Substitutions in a nanobody against a RelE/ParE family toxin

The starting design is a 120-residue nanobody modelled against loops and neighbouring helix and strand residues of a type II toxin-antitoxin system RelE/ParE family toxin from Cyanophyceae.

Target: MEKNVEAGELFVEGFNKKCQQLARFPYLGRSYSQFSQNLRGIPLMGYIIFYQVIEDGIEIVRVISGYRNLSDIFQEK

Starting design: QVQLQESGGGLVQAGGSLRLSCAASGSLDLAVQMGWYRQAPGKEREFVAGIRSRGDTLYADSVKGRFTISRDNDTVYLQMNSLKPEDTAVYYCAAFIKPSRSSTEVHEYWGQGTQVTVSS

Folding the sequences together gives this model.
Amino acid sequence: MEKNVEAGELFVEGFNKKCQQLARFPYLGRSYSQFSQNLRGIPLMGYIIFYQVIEDGIEIVRVISGYRNLSDIFQEK
Amino acid sequence: QVQLQESGGGLVQAGGSLRLSCAASGSLDLAVQMGWYRQAPGKEREFVAGIRSRGDTLYADSVKGRFTISRDNDTVYLQMNSLKPEDTAVYYCAAFIKPSRSSTEVHEYWGQGTQVTVSS
């Protein structure tokens, strides 16, 4: 089975760009506080980059496929 | 506590220009970020342009060079030039405001949106 190296490289490049933008504009992403306090997310290539805003920037929490059930992933109980 | 009201939307031909305004009913002194977002039919809402209290700006790649965000006191503007049919959407103003200077929390406020329609 062929590894999808080219798609992975494109994802990493996009991820780094989003992180640079979020460092300056942390509220670019939408709020997901229904799942966890102060949780935000921004889409990239069919995934959602979940992060939290902190005093001096952002902290990446998870990167999850946008097709997944987010309630299950964030353990709503 | 803060209400945002967009204006300036409408119908325009491709290549034309529009200027959107976003007036706040309260103070934006503690706003850490303000900006414009848009949502086209059948699509998710996407970032268009942002401005920080220091005046720094950021634009989505799709609008860079054509749109300019600016702020004058409690009003935020979006100058949209060289409009394309792909720019057709409801445009929303947003502000992200600390409830107090010492707060680590930021509250977000949204306007009701203004329709921009670009005909070919």
């Amino acid at each position: 089975m062929e590894k999808n190296v080219e798609a992975g490289e494109l994802f990493v490049e996009g991820f780094n760009k989003k992180c640079q933008q979020l460092a300056r504009f942390p509220y670019l992403g939408r709020s997901y506080s229904q799942f966890s306090q102060n949780l935000r997310g921004i889409p990239l290539m069919g995934y959602i980059i979940f992060y939290q805003v902190i005093e001096d920037g952002i902290e990446i929490v998870r990167v999850i496929s946008g097709y997944r059930n987010l309630s299950d992933i964030f353990q709503e109980k | 506590q803060v209400q945002l009201q967009e204006s300036g939307g409408g119908l325009v031909q491709a290549g034309g220009s529009l200027r959107l305004s976003c007036a706040a009913s309260g103070s934006l002194d503690l706003a850490v970020q303000m900006g414009w977002y848009r949502q086209a039919p059948g699509k998710e809402r996407e970032f268009v342009a942002g401005i920080r209290s220091r005046g720094d700006t950021l634009y989505a790649d799709s609008v860079k060079g054509r749109f300019t965000i600016s702020r004058d006191n409690d009003t935020v503007y979006l100058q949209m030039n060289s409009l394309k049919p792909e720019d057709t959407a409801v445009y929303y103003c947003a502000a992200f405001i600390k409830p107090s200077r010492s707060s680590t929390e930021v509250h977000e406020y949204w306007g009701q949106g203004t329709q921009v329609t670009v005909s070919s």

Numbering runs sequentially along each chain, not by an antibody scheme. Binder Val32, Gln33, Phe96 and Val106 surround target Tyr27, whose backbone hydrogen-bonds with binder Gln33 and Tyr37. Binder Phe47, Arg52 and Leu58 together cover target Phe25 and Leu28. Salt bridges link binder Asp61 and Glu108 to target Lys17 and Arg40, respectively.

All structures and outcomes here are computed rather than measured. Each trial alters the reference, the best binder so far, which is initially the starting design.

1. Binder Leu58 lies against target Gln21, Phe25 and Leu28, and binder Phe96 against target Tyr27. If the reference acquires leucine 58 to tyrosine and phenylalanine 96 to isoleucine, which direction would binding move? Prediction: Downward, most likely. The variant cannot be placed reliably. Reshaping two hydrophobic contacts may spoil the fit, though their effects cannot be separated.

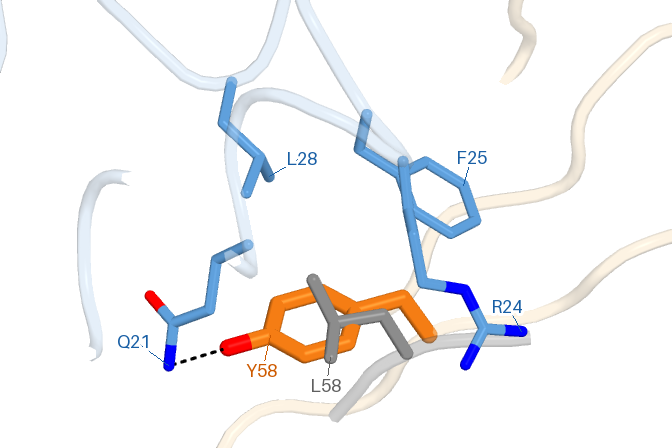
Leucine 58 to tyrosine, with the old side chain gray, the new one orange, and target Gln21, Arg24, Phe25 and Leu28 blue. Each close-up shows one of several predicted models, with close polar atoms joined by dashes; the discussion ignores those that don't recur across predictions.

2. In CDR2, Gly50 grazes target Phe25, and Asp56 grazes target Arg24 and Phe25. Do glycine 50 to leucine and aspartate 56 to isoleucine bring a gain in affinity? Prediction: No, they reduce it. Both new side chains meet target Phe25, and Leu50 reaches target Leu28. Binder Thr104 gains a backbone hydrogen bond to target Tyr27, while binder Tyr37 loses its bond there. The added packing may not repay that loss and the removal of an acid near target Arg24.

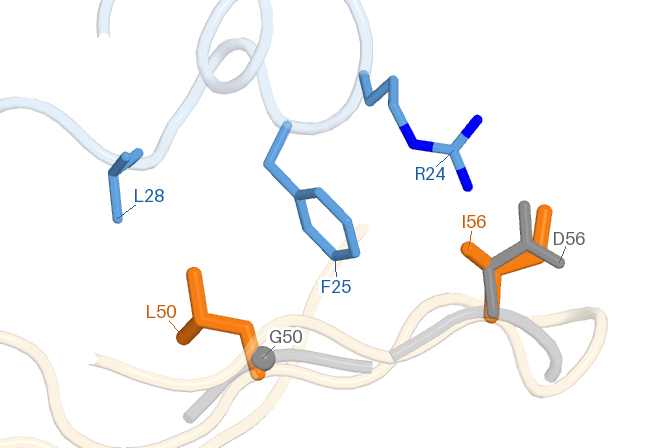
Aspartate 56 to isoleucine and glycine 50 to leucine, beside target Arg24, Phe25 and Leu28.

3. Binder Ile51 brushes target Phe25, while binder Arg54, Ser102 and Thr104 make no lasting contact. What would you anticipate from isoleucine 51 to leucine, arginine 54 to serine, serine 102 to tyrosine and threonine 104 to valine? Prediction: An improvement, and all four enter the reference. Leu51 still brushes target Phe25, and Val104 just reaches target Glu55. Such faint contacts do not explain the gain.

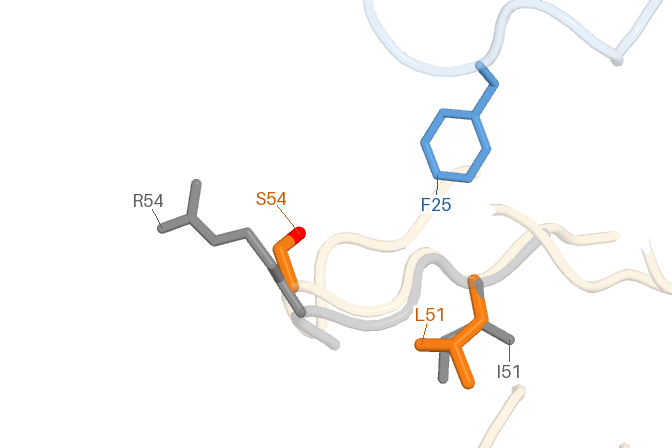
Isoleucine 51 to leucine and arginine 54 to serine, with target Phe25.

4. Gln33 in CDR1 contacts target Phe25 and Tyr27 and hydrogen-bonds to the latter's backbone; binder Gly50 grazes target Phe25. Is binding up, down or flat after glutamine 33 to tyrosine and glycine 50 to asparagine? Prediction: Sharply down. No dependable arrangement emerges. Two larger side chains may crowd this loop of the target and displace the hydrogen bond.

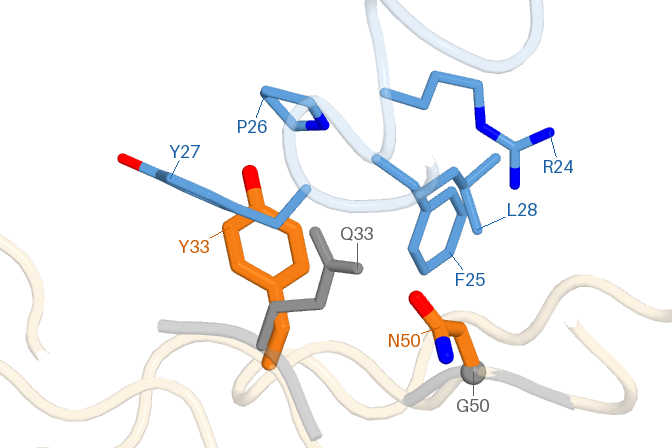
Glutamine 33 to tyrosine and glycine 50 to asparagine, beside target Arg24 through Leu28.

5. Binder Gln33 holds the backbone of target Tyr27 and shares target Phe25 with binder Leu58. What do glutamine 33 to arginine and leucine 58 to proline do to the strength of the complex? Prediction: They weaken it greatly. The new contacts are uncertain. Arginine may be too long for glutamine's hydrogen bond, and proline could distort the binder's backbone.

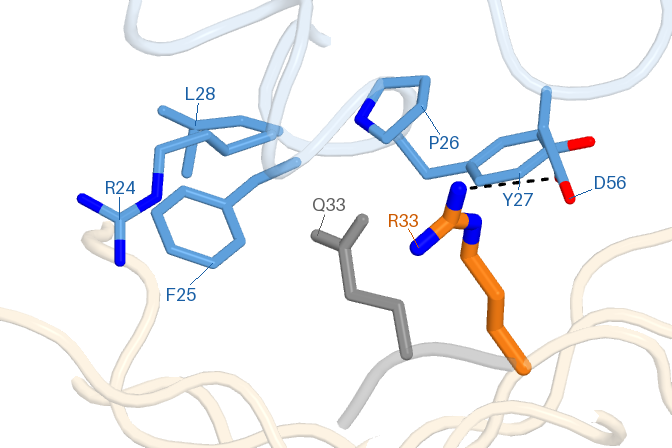
Glutamine 33 to arginine, with target residues including Phe25, Pro26 and Tyr27.

6. Binder Gln33 bonds to target Tyr27, binder Leu51 skims target Phe25, and binder Lys98 has no steady partner. Are glutamine 33 to arginine, leucine 51 to isoleucine, serine 54 to arginine and lysine 98 to proline together favourable or unfavourable? Prediction: Strongly unfavourable. Arg33 lies against target Pro26 and Tyr27 but bonds to the backbone of target Arg24, a bond binder Arg52 loses. Pro98 skims target Tyr27, and CDR3 gains contacts with target Asn38, Val53 and Ile54. The rearranged hydrogen bonds may outweigh those additions, although two earlier substitutions are also reversed.

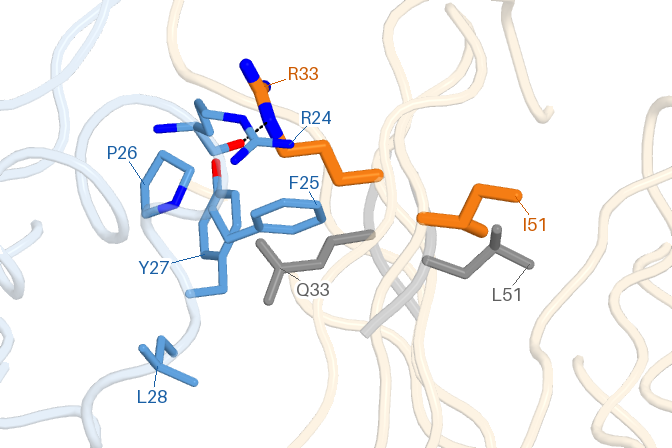
Glutamine 33 to arginine and leucine 51 to isoleucine, beside target Arg24 through Leu28.

7. In the reference, Asp56 now forms a salt bridge with target Arg24, Gln33 and Val106 contact target Tyr27, and Val104 grazes target Glu55. Which way would binding move with glutamine 33 to leucine, aspartate 56 to asparagine, valine 104 to glycine and valine 106 to alanine? Prediction: Far downward, most likely. No trustworthy pose results. Removing a hydrogen-bonding group, a charge and hydrophobic bulk together plausibly costs too much.

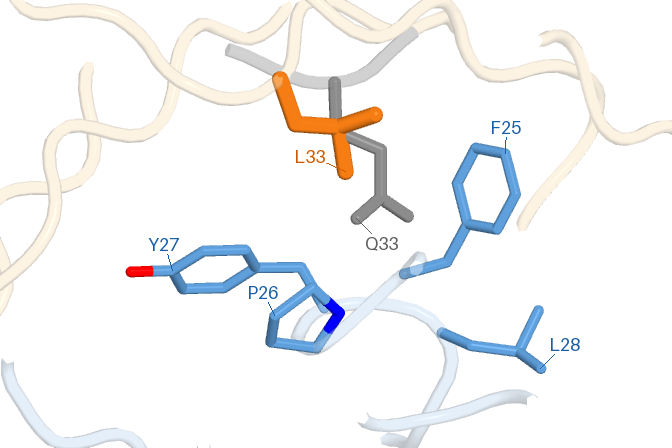
Glutamine 33 to leucine, beside target Phe25 through Leu28.

8. Binder Asp56 and Glu108 pair with target Arg24 and Arg40. The backbone of binder Thr57 also bonds to target Arg24, and binder Leu58 covers target Phe25 and Leu28. Do aspartate 56 to glutamate, threonine 57 to aspartate, leucine 58 to proline and glutamate 108 to lysine raise affinity? Prediction: No, they reduce it severely. Placement is unresolved, but Lys108 could repel target Arg40, and proline could disturb CDR2.

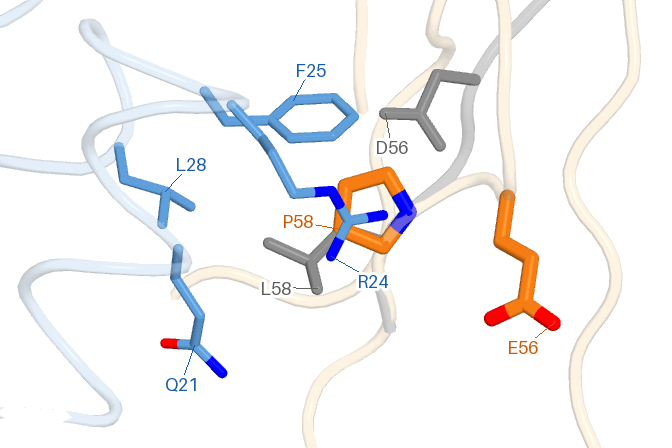
Leucine 58 to proline and aspartate 56 to glutamate, overlaid on the reference's pose near target Gln21, Arg24, Phe25 and Leu28.

9. Binder Leu58 rests on target Phe25 and Leu28; in CDR3, Phe96 and Val106 meet target Tyr27, and Val104 grazes target Glu55. What would you expect from leucine 58 to tryptophan, phenylalanine 96 to glutamine, valine 104 to arginine and valine 106 to methionine? Prediction: A steep decline. The contacts cannot be assigned. Tryptophan may be too bulky, and glutamine is probably a poor replacement for an aromatic ring.

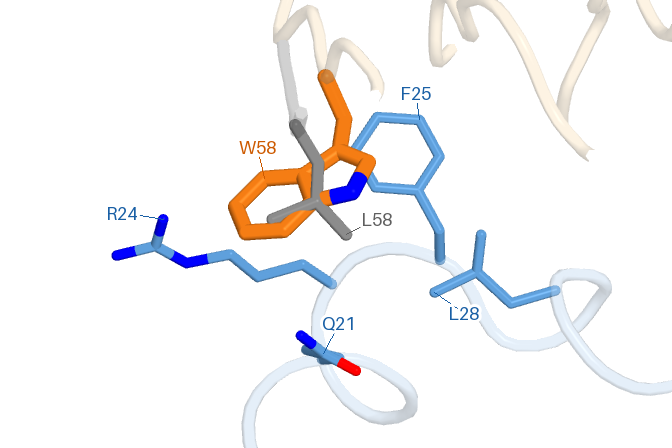
Leucine 58 to tryptophan, beside target Gln21, Arg24, Phe25 and Leu28.

10. Binder Leu51 skims target Phe25, and binder Glu108 forms a salt bridge with target Arg40. Is binding up, down or flat after leucine 51 to valine and glutamate 108 to glutamine? Prediction: Down. Val51 keeps the faint contact, but Gln108 hardly reaches target Arg40. Glutamine has glutamate's shape without its charge, so the lost bridge is the likelier cause.

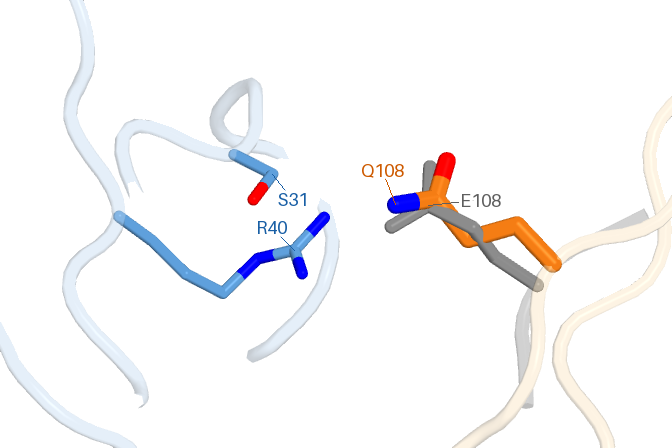
Glutamate 108 to glutamine, beside target Ser31 and Arg40.

11. Binder Asp56 engages target Arg24 and Phe25, and binder Phe96 lies against target Tyr27. What do aspartate 56 to tryptophan and phenylalanine 96 to tyrosine do to the complex? Prediction: They weaken it greatly. The model settles on no clear pose. Tryptophan cannot keep the salt bridge, and tyrosine's hydroxyl may fit poorly; either could contribute.

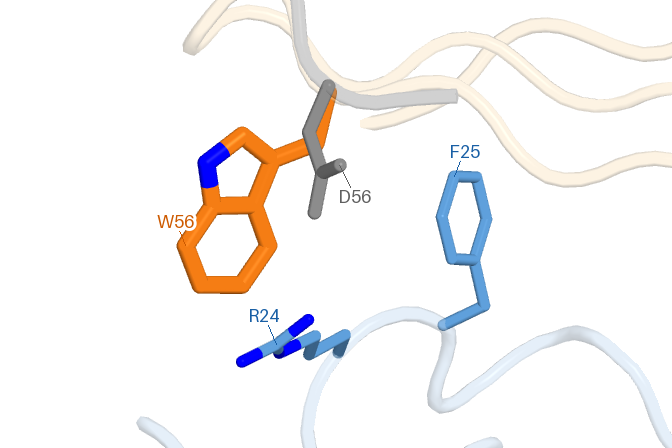
Aspartate 56 to tryptophan, beside target Arg24 and Phe25.

12. Binder Arg52 contacts target Phe25 and bonds to the backbone of target Arg24; binder Pro99 has no lasting contact. Are arginine 52 to threonine and proline 99 to valine favourable or unfavourable? Prediction: Favourable, and both join the reference. Thr52 retains only the packing, and Val99 finds no steady partner. Binder Val104 gains contact with target Ile54 and a backbone hydrogen bond to target Tyr27, binder Glu105 bonds to target Gln37, and binder Tyr37 loses its hydrogen bond. Less positive charge near target Arg24 may help, as may a CDR3 freed from proline.

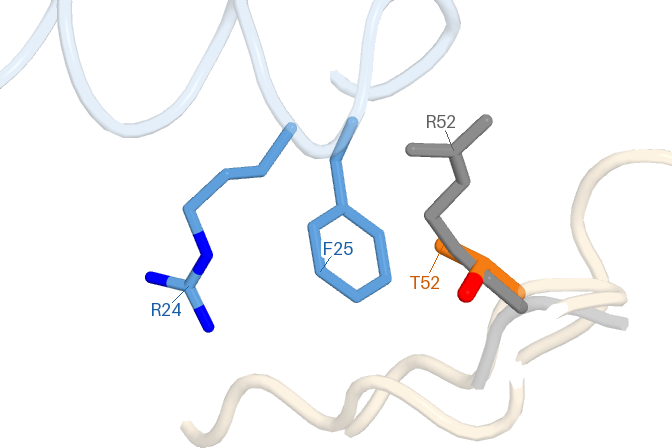
Arginine 52 to threonine, beside target Arg24 and Phe25.

13. In the reference, Val32 contacts target Tyr27, Thr52 and Leu58 share target Phe25, and Glu108 pairs with target Arg40. Where would binding move with valine 32 to isoleucine, threonine 52 to arginine, leucine 58 to arginine and glutamate 108 to proline? Prediction: Far downward, most likely. No reliable placement is found. Two added positive charges near target Arg24 and a lost salt bridge are plausible causes.

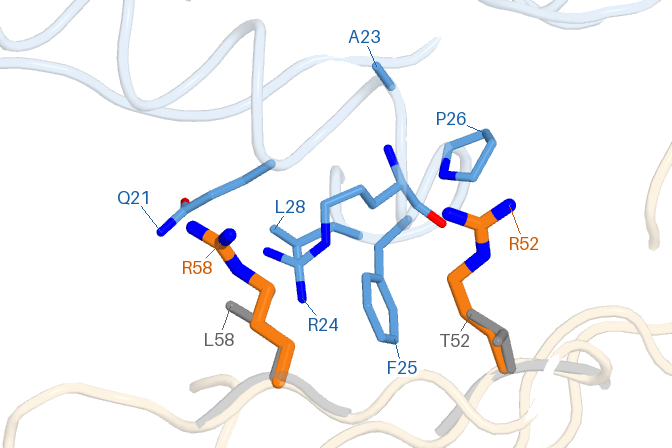
Leucine 58 to arginine and threonine 52 to arginine, overlaid on the reference's pose near target Gln21, Arg24, Phe25 and Leu28.

14. Target Arg24 is held by the charge of binder Asp56 and the backbone of binder Thr57. Do aspartate 56 to asparagine and threonine 57 to serine increase affinity? Prediction: No, they reduce it. Asn56 stays against target Phe25 but trades the salt bridge for a hydrogen bond. Ser57 merely brushes target Phe25, and binder Gln33 loses its bond to target Tyr27. Even conservative substitutions seem able to loosen this polar network.

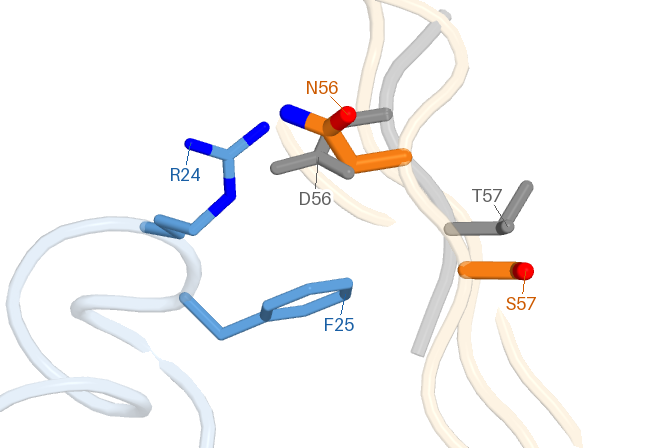
Aspartate 56 to asparagine and threonine 57 to serine, beside target Arg24 and Phe25.

15. Ile97 and His107 in CDR3 make no persistent target contact. What would you anticipate from isoleucine 97 to valine and histidine 107 to tyrosine? Prediction: An improvement, and both are carried forward. Neither new residue engages the target, while binder Asp56 loses its packing against target Phe25 and binder Glu105 its bond to target Gln37. The contacts leave this gain unexplained.

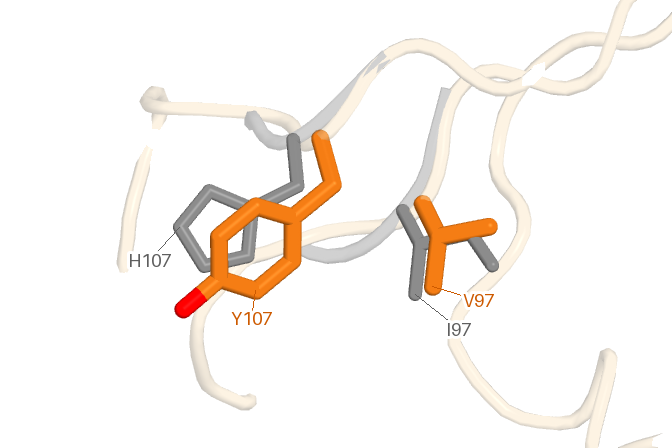
Isoleucine 97 to valine and histidine 107 to tyrosine, with no target residue near enough to draw.

16. Binder Leu30 has no steady partner, and binder Leu51 skims target Phe25. Is binding up, down or flat after leucine 30 to glycine and leucine 51 to isoleucine? Prediction: About flat, so the reference stands. Contacts at both positions are unchanged, although binder Glu105 regains its bond to target Gln37. Both positions appear peripheral.

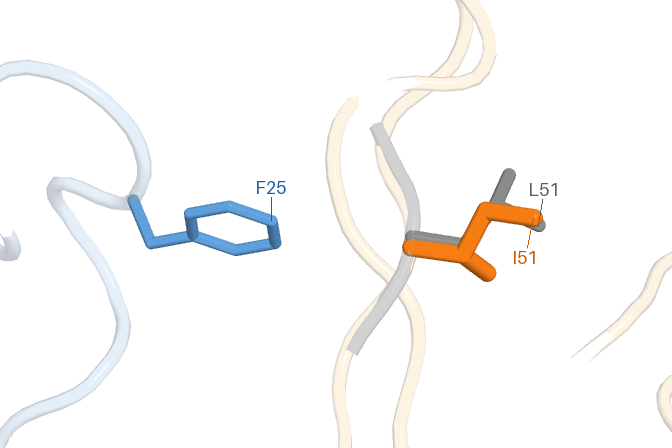
Leucine 51 to isoleucine, with target Phe25.

The best design comes from trial 15 and also carries the substitutions of trials 3 and 12. It is predicted to bind far better than the start, with moderate confidence in its modelled interface.

Final design: QVQLQESGGGLVQAGGSLRLSCAASGSLDLAVQMGWYRQAPGKEREFVAGLTSSGDTLYADSVKGRFTISRDNDTVYLQMNSLKPEDTAVYYCAAFVKVSRYSVEVYEYWGQGTQVTVSS

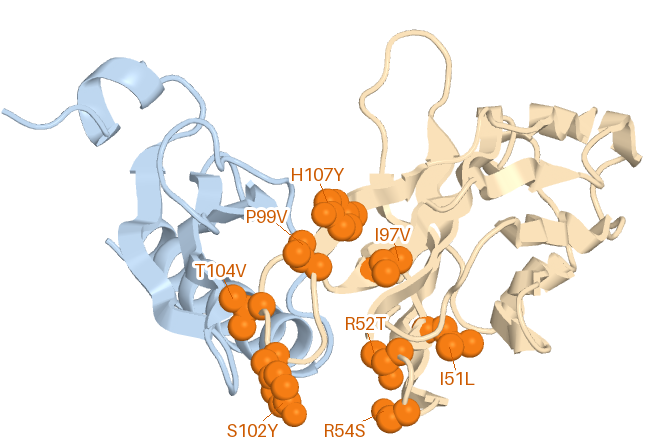
The final complex, with the target pale blue, the binder pale orange and side chains that differ from the start as orange spheres.

The predictions favour a binder that fits closely around target Phe25, Tyr27 and Leu28. That means glutamine at binder position 33 for the backbone hydrogen bond, a medium-sized hydrophobic leucine at 58 and an aromatic phenylalanine at 96, supported by binder Val32, Phe47, Thr52 and Val106. Binder Val104 extends the hydrophobic contact to target Val53 and Ile54. Around this core, acids at binder positions 56 and 108 are favoured opposite target Arg24 and Arg40; the bridge from binder Asp61 to target Lys17 persists but is untested.

The predictions argue against removing those acids, adding positive charge near target Arg24, enlarging binder Gly50, or putting aromatic, charged or proline residues at binder position 58. Since every trial combines substitutions, these preferences remain inferences. The predicted gains come from changes in CDR2 and CDR3 that leave the central glutamine, leucine and phenylalanine and the acids in place.